The target was a Nudix hydrolase domain-containing protein from Gammaproteobacteria.

Target sequence: MEHRIRAAGILIKDGAMLLLRVKDFSGEYWVPPGGGMEPSDHSSRACVVREFKEEAGIDVQAGELICVREFLETHTERYHAEFFYMIDSFLGTPHLENLKGLNDEGYIQSVEWVPIPQLADKRIYPTELKNKLIDLIETQHFSTHLGSYVQGQFEHINHL

Starting minibinder, 63 residues: MTLAEQAEMIARDLDAIWNGESNHPFPPGWLEMAYAMLRKIQAALPSPEVQRYIDRIEEEWSR

Predicted complex (target, then binder):
Amino acid sequence: MEHRIRAAGILIKDGAMLLLRVKDFSGEYWVPPGGGMEPSDHSSRACVVREFKEEAGIDVQAGELICVREFLETHTERYHAEFFYMIDSFLGTPHLENLKGLNDEGYIQSVEWVPIPQLADKRIYPTELKNKLIDLIETQHFSTHLGSYVQGQFEHINHL
Amino acid sequence: MTLAEQAEMIARDLDAIWNGESNHPFPPGWLEMAYAMLRKIQAALPSPEVQRYIDRIEEEWSR
Repeated sequence: MEHRIRAAGILIKDGAMLLLRVKDFSGEYWVPPGGGMEPSDHSSRACVVREFKEEAGIDVQAGELICVREFLETHTERYHAEFFYMIDSFLGTPHLENLKGLNDEGYIQSVEWVPIPQLADKRIYPTELKNKLIDLIETQHFSTHLGSYVQGQFEHINHL
Repeated sequence: MTLAEQAEMIARDLDAIWNGESNHPFPPGWLEMAYAMLRKIQAALPSPEVQRYIDRIEEEWSR
């Protein structure tokens, strides 16, 4: 069984969250900047900083760990752990120029400031971004484990 | 987007997933939706290549 650690960052400014608009055969959806850990990342926090530079073109400072989410990807037998960090500050203006030549160039369509009230109307993943993560941030309930899931027919069942 | 183009997008994503090269998250139920779409495409525009992807998904689900 393969194991993957992924990390993503939640950056909120002026009531809007920084998200990537992405596209595949199923249409468009929104995800926070993030990706899989690489050998040069010495932590999931470092992974988030690198991913923001690659995918959003900005230098960020990651803060608190908001939550962790786990799932088994059953068709590949890959176990994933996803770490979601608060982004405390950033320098620069978001852009996609650093994606040129990278695997995600055709997948990521734009980087956007999405007003938090509009999240409910979008295909956004993980879906916890619409409600639970916002609640955790507002109440400062950091380092929360959101659960462990098995992809497929019963993927809403929490095994934690 | 044409059926052939949809099949190509799905195939590239499946190849990336199966080769361990995918670096982005997929929506919940993505594989189920991809399978359903490939079945519709195969019914409308039969292809041995599309059938191989369908067969492999079904094989993985039987494990």

All structures and outcomes described here were computed by a prediction model, and none was measured in a binding experiment.

The first round changed F to V at position 26, in the loop after the binder's first helix. The phenylalanine had only grazed the target's D24 and Y29. The variant scored above the start and became the parent sequence, the one on which the next mutations were made. Valine itself only brushed target Y29, H75, Y125 and Q151, but other contacts shifted. Binder D13 gained packing and a backbone hydrogen bond from target F25, and binder H24 settled against target V31, while binder M9 and G20 lost their contacts with target D24 and R4, respectively. The smaller side chain may have let the surrounding residues sit more snugly.

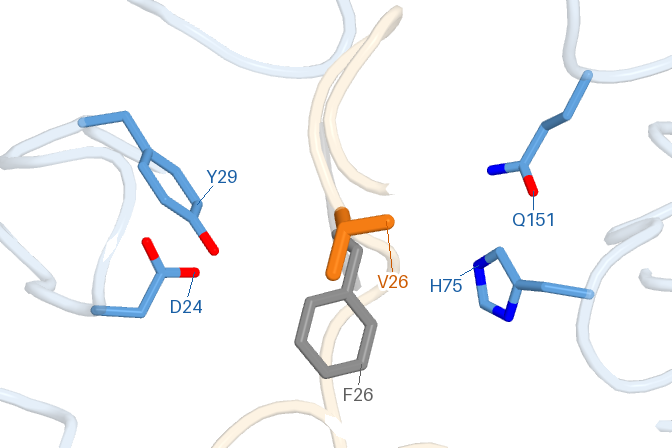
F to V at binder position 26, with the old side chain in gray, the new one in orange, and target residues D24, Y29, H75 and Q151 in blue. These views use one predicted model apiece and draw its polar contacts as dashes; the description keeps to bonds found in a majority of the models.

Round 2 combined N to E at position 19, in the binder's first helix, with W to Y at position 30, in its second. N19 had lain at the edge of target R78, whereas W30 had hydrogen-bonded to target D24 and packed against both D24 and F25. The pair ranked far lower than the parent sequence and was dropped. The variant could not be placed on the target with confidence. Losing the broad indole ring and its hydrogen bond was a plausible cause, but neither mutation was tried alone.

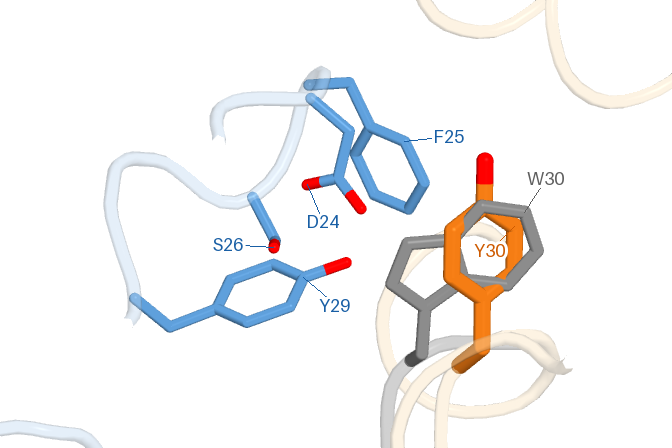
W to Y at binder position 30, beside target D24, F25, S26 and Y29.

In round 3 the mutation was D to A at position 13, in the first helix. This aspartate had sat close to the like charge of target D24, while resting on target F25 and hydrogen-bonding to its backbone. The calculation disfavored alanine, so D13 stayed. No reliable bound arrangement emerged. Alanine cannot make a side-chain hydrogen bond, and that loss probably outweighed any relief from charge repulsion.

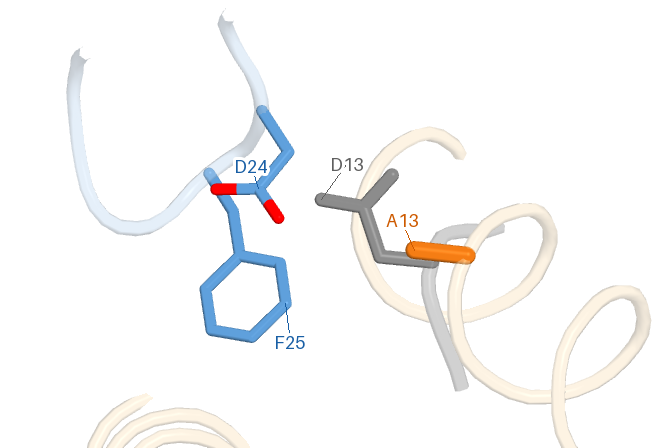
D to A at binder position 13, with target D24 and F25.

Round 4 tried P to R at position 25, where the loop proline had lain against target R6, F71 and Y125. The variant scored about level with the parent sequence and was not carried forward. Arginine formed a salt bridge with target E82 and leaned on target P126, but it also came near the positive charge of target R6. Next door, binder H24 lost its contacts with target V31 and G34. The gains and costs appeared to cancel.

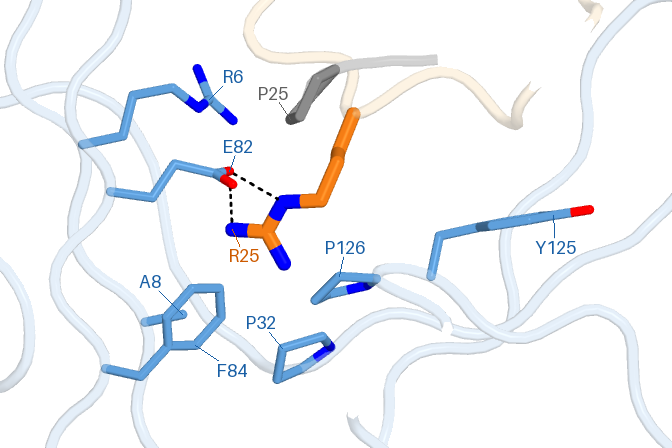
P to R at binder position 25, among target residues including R6, E82, Y125 and P126.

Further along the loop, round 5 made P to Y at position 27. The proline had rested against target Y29. Tyrosine was far inferior by the score, and proline was retained. The predicted complex was too uncertain for new contacts to be read. Proline is compact and restricts the backbone, so a large aromatic replacement may have crowded the site or loosened the loop.

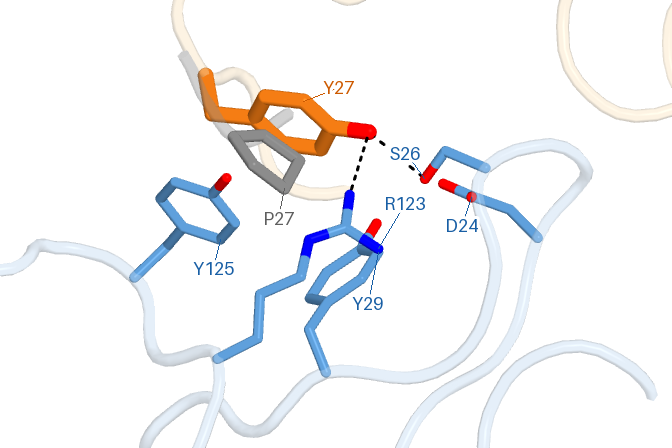
P to Y at binder position 27, near target D24, S26, Y29, R123 and Y125.

Round 6 returned to the first helix with D to Y at position 13, replacing the aspartate that neighbored target D24 and bonded to the backbone of target F25. This variant scored below the parent sequence and was set aside. Its position on the target was unresolved. Since neither a small nor a large neutral residue matched aspartate, the short hydrogen-bond acceptor was probably the useful feature.

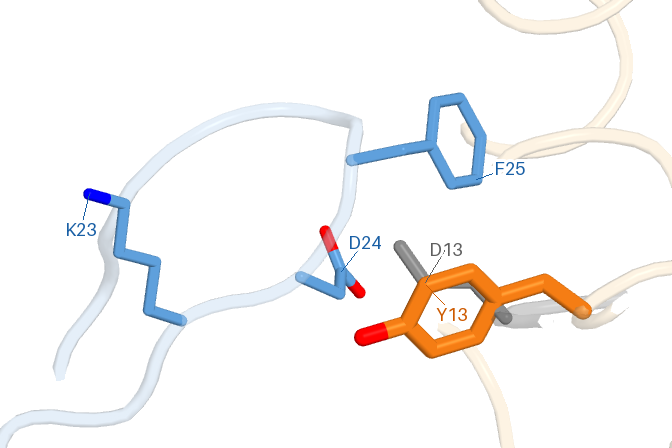
D to Y at binder position 13, alongside target K23, D24 and F25.

Round 7 changed E to T at position 21, a loop residue that had only skimmed target N103. The ranking hardly moved, and E21 remained. Threonine made the same marginal contact, suggesting that this side chain contributed little to the interface.

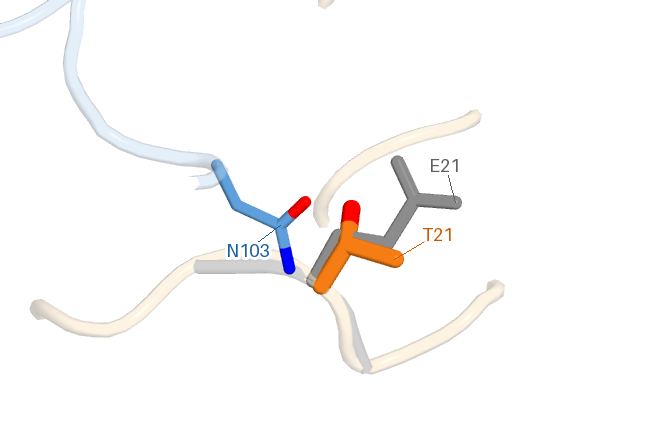
E to T at binder position 21, next to target N103.

In the second helix, round 8 introduced M to F at position 33. Methionine had packed against F25 and S26 in a target loop. Phenylalanine ranked lower and was not kept. The prediction offered no dependable placement, so the contacts could not explain the result. One possibility was that flexible methionine fitted around target F25 in a way that a rigid ring could not.

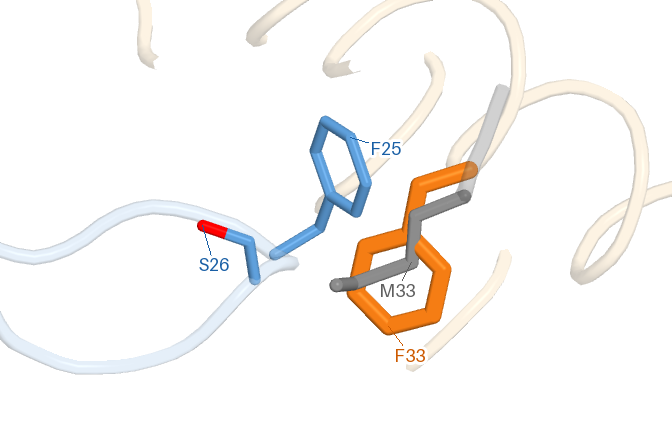
M to F at binder position 33, with target F25 and S26.

Round 9 paired P to L at position 27 with R to H at position 63, the binder's C-terminal residue. P27 had lain on target Y29, and R63 had formed a salt bridge with target E77. The calculation strongly disfavored the combination, and both mutations were discarded. The bound geometry was again uncertain. The result agreed with round 5 in suggesting a need for proline, although removal of the salt bridge could also have contributed.

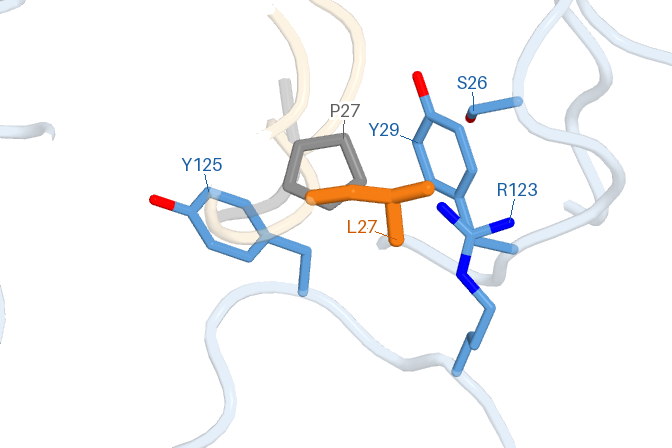
P to L at binder position 27, overlaid on the parent sequence's pose, with target S26, Y29, R123 and Y125.

Round 10 made S to R at position 22, in the loop. The serine had made only glancing contact with target R4. Arginine scored far above serine, and this variant became the parent sequence. The new side chain lay against target Y107, while the backbone of binder N23 gained a hydrogen bond to target D104 and binder H24 gained packing against target P33. A long, positive side chain plausibly suited this patch, where an aromatic ring lay near the acidic target residues D24 and D104.

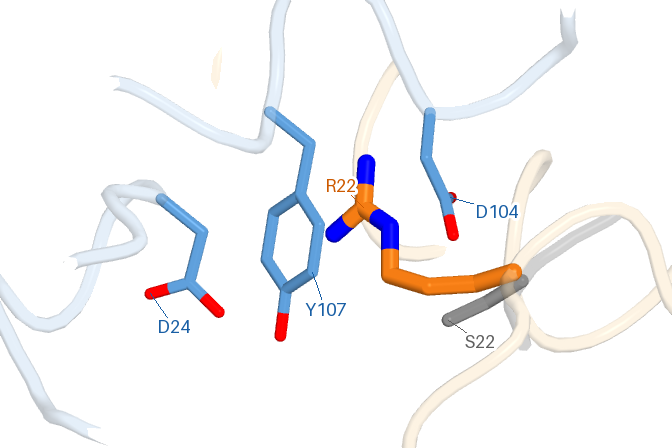
S to R at binder position 22, with target D24, D104 and Y107.

Round 11 followed with R to Y at position 22, exchanging the arginine that rested on target Y107 for an aromatic residue. The variant ranked far lower, so arginine stayed. Tyrosine still packed against Y107. That contact alone therefore did not explain arginine's advantage, which more likely involved its charge or its hydrogen-bonding reach.

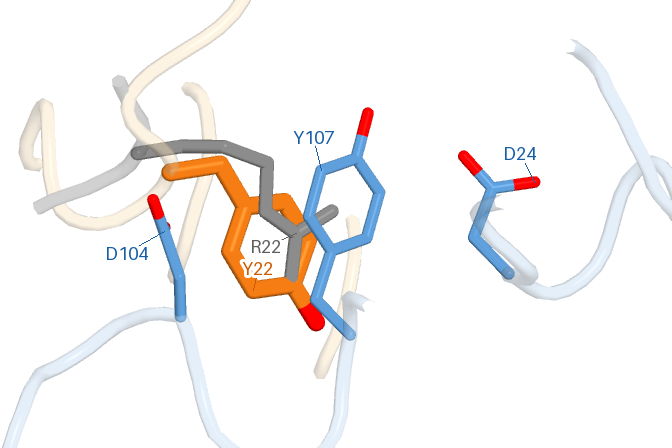
R to Y at binder position 22, beside target D24, D104 and Y107.

Round 12 reversed a charge with E to R at position 21. The glutamate had been at the fringe of target N103 and D104. The two designs were about equal by the score, and the parent sequence was unchanged. Arginine remained just as peripheral, although binder P28 lost its packing against target Y125. With acidic, neutral and basic residues faring alike, position 21 appeared tolerant.

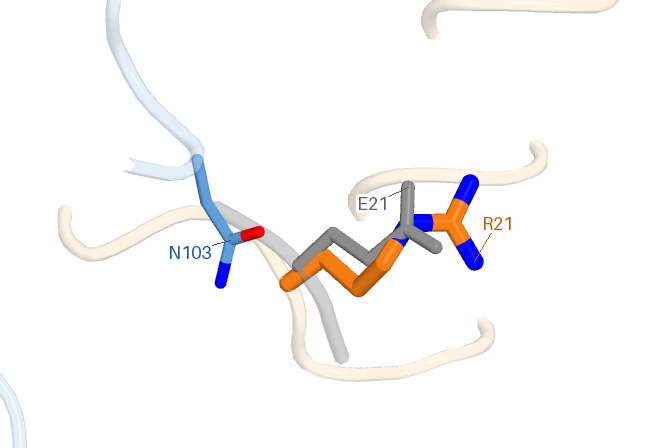
E to R at binder position 21, near target N103.

In round 13 the mutation was R to M at position 22, again replacing the residue that lay on target Y107. Methionine was inferior by the score and was not adopted. It preserved the packing on Y107, but the hydrogen bond from binder N23's backbone to target D104 disappeared. A flexible, uncharged chain seemed able to imitate arginine's hydrocarbon stem without replacing its charged tip.

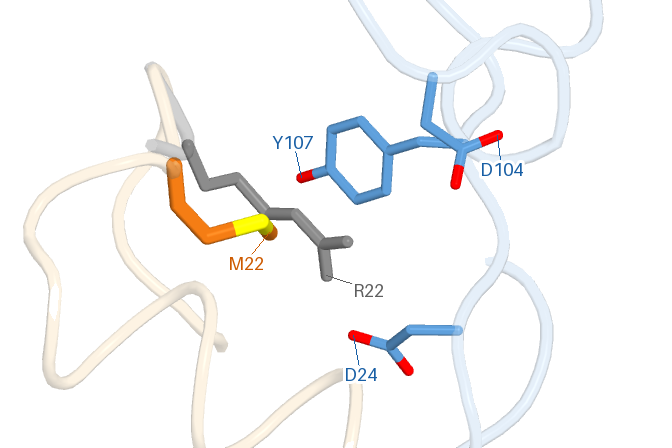
R to M at binder position 22, among target D24, D104 and Y107.

Round 14 tried R to P at position 22, starting from the same arginine and its contact with target Y107. Proline scored far below the parent sequence, which was kept. It had no consistent contact with the target, and binder N23 lost hydrogen bonds to target E51 and D104. Binder E60 also no longer sat near the like charge of target E77. Proline probably both removed a useful side chain and distorted the neighboring backbone.

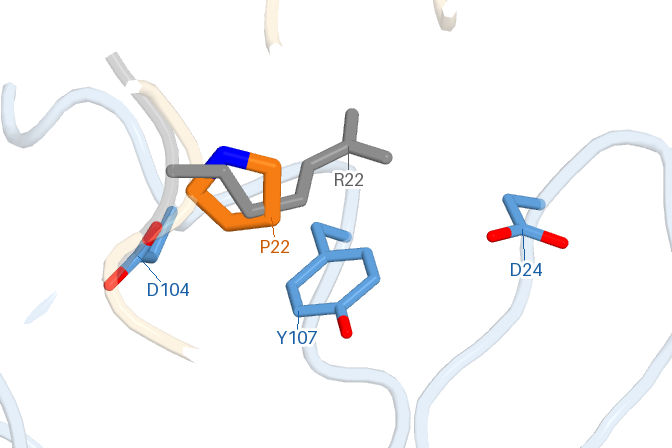
R to P at binder position 22, shown with target D24, D104 and Y107.

Round 15 changed G to S at position 20, at the start of the loop, where glycine had lightly brushed target R4 and R78. The calculation showed no real preference, and glycine was retained. Serine added a hydrogen bond to R78. Such a bond may bring little net benefit when the same groups could otherwise bond to water.

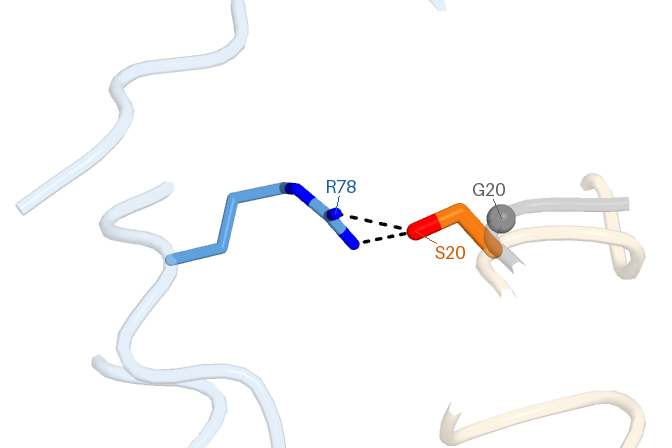
G to S at binder position 20, beside target R78.

Round 16 moved to the third helix with E to N at position 60. The glutamate had been close to another negative side chain, target E77. Asparagine was favored by the calculation and entered the parent sequence. It packed against target H75 and hydrogen-bonded to that residue's backbone. The neutral amide likely eased repulsion while supplying a polar contact, whereas removing the like charge at binder position 13 had also sacrificed a hydrogen bond.

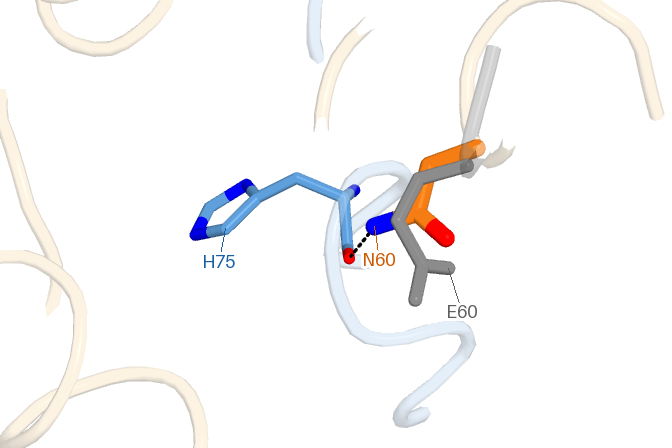
E to N at binder position 60, with target H75.

Round 17 made H to F at position 24, in the loop. Histidine had hydrogen-bonded to target R6, E55 and the backbone of G34, and had nestled against target V31, P33, G34 and Y107. Phenylalanine ranked lower, so histidine stayed. The new ring packed against target L20, V31, E55, Y107 and I108 but made no hydrogen bonds. Binder N23 lost its bond to target E51 and now bonded to target D104 through its side chain instead of its backbone. Hydrophobic packing apparently could not compensate for histidine's polar ring nitrogens.

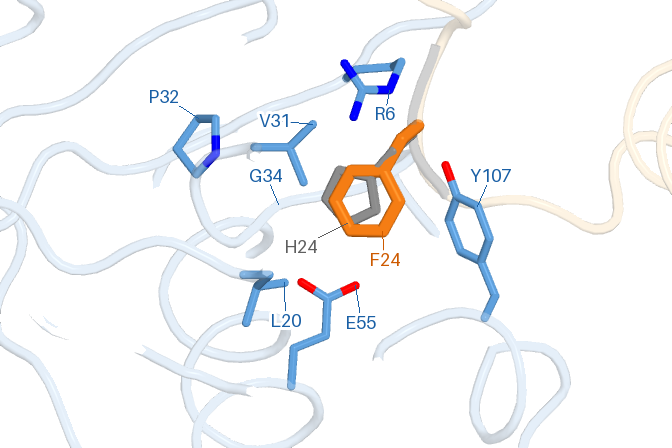
H to F at binder position 24, surrounded by target residues including R6, L20, V31, G34, E55 and Y107.

Round 18 combined I to Y at position 17, in the first helix, with I to L at position 57, in the third. I17 had packed against target H75 and used its backbone to hydrogen-bond to target R78, while I57 had no persistent target contact. The pair was superior by the score, and both mutations were kept. Y17 preserved the backbone bond, lay against target E73 and T76, and hydrogen-bonded to target Q151. L57 only grazed H75.

Elsewhere, binder R22 traded its packing on target Y107 for a hydrogen bond to target Y29, and binder G20 regained its backbone bond to target R4. Binder N23 gained a bond to the backbone of target G34 but lost packing on G35, and binder D13 no longer packed against target D24. Tyrosine's longer reach and hydroxyl group offered a plausible explanation, but the two mutations were never separated, so neither could be credited alone.

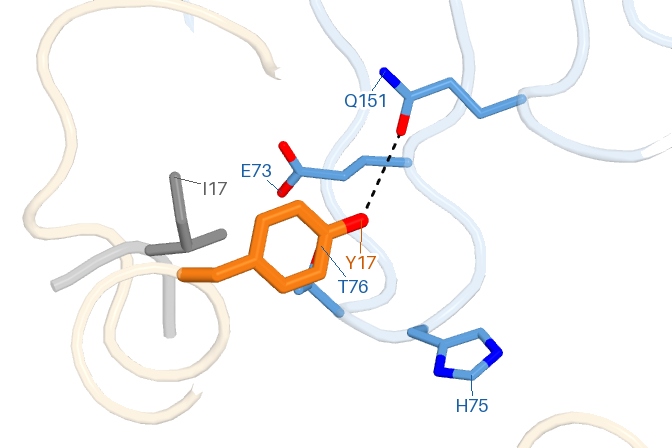
I to Y at binder position 17, with target E73, H75, T76 and Q151.

The round 18 variant was the best of the series. It carried Y17, R22, V26, L57 and N60, ranked far higher than the start, and had a confidently predicted interface.

Final sequence: MTLAEQAEMIARDLDAYWNGERNHPVPPGWLEMAYAMLRKIQAALPSPEVQRYIDRLEENWSR

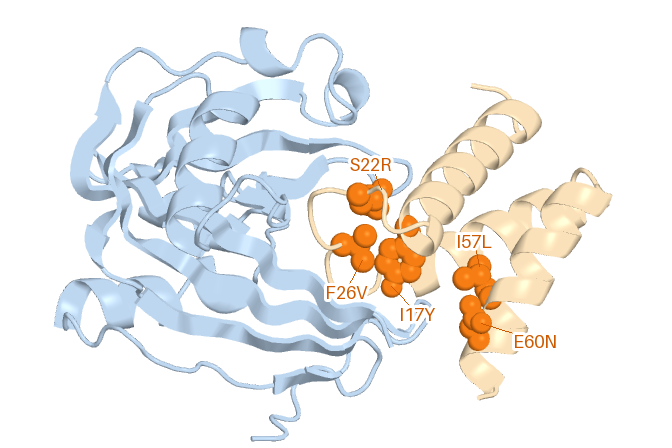
The whole final complex, with the target in pale blue, the binder in pale orange, and side chains that differ from the start as orange spheres.

Taken together, the predictions favored a binder loop with specific polar contacts. At position 22 they preferred arginine over serine, tyrosine, methionine and proline, and in the final model it formed a salt bridge with target D24 and a hydrogen bond with target Y29. Binder N23, which was never varied, hydrogen-bonded to target R6, G34, G36, E51, E55 and D104. Position 24 favored histidine, a ring able both to pack and to bond to target G34 and E55. Valine was preferred to the bulkier phenylalanine at position 26, and proline was preferred at position 27, against target Y29.

On the helices, the favored design surrounded target F25 with binder M9, I10, W30, M33, A34 and M37, while binder D13 bonded to its backbone. Here the calculation preferred a short hydrogen-bond acceptor at position 13 and a flexible hydrophobic chain at position 33. Around target H75, it favored neutral, polar N60, alongside the unvaried binder residues L31 and W61. Support for binder W30, Y17 and L57 came only from paired mutations and was less certain.

The substitutions tried at binder positions 20, 21 and 25 made little difference. What the predictions argued against was replacing D13, R22 or H24 with side chains lacking their polar chemistry, putting bulky aromatic rings at positions 26, 27 or 33, and leaving a negative charge at position 60 beside target E77.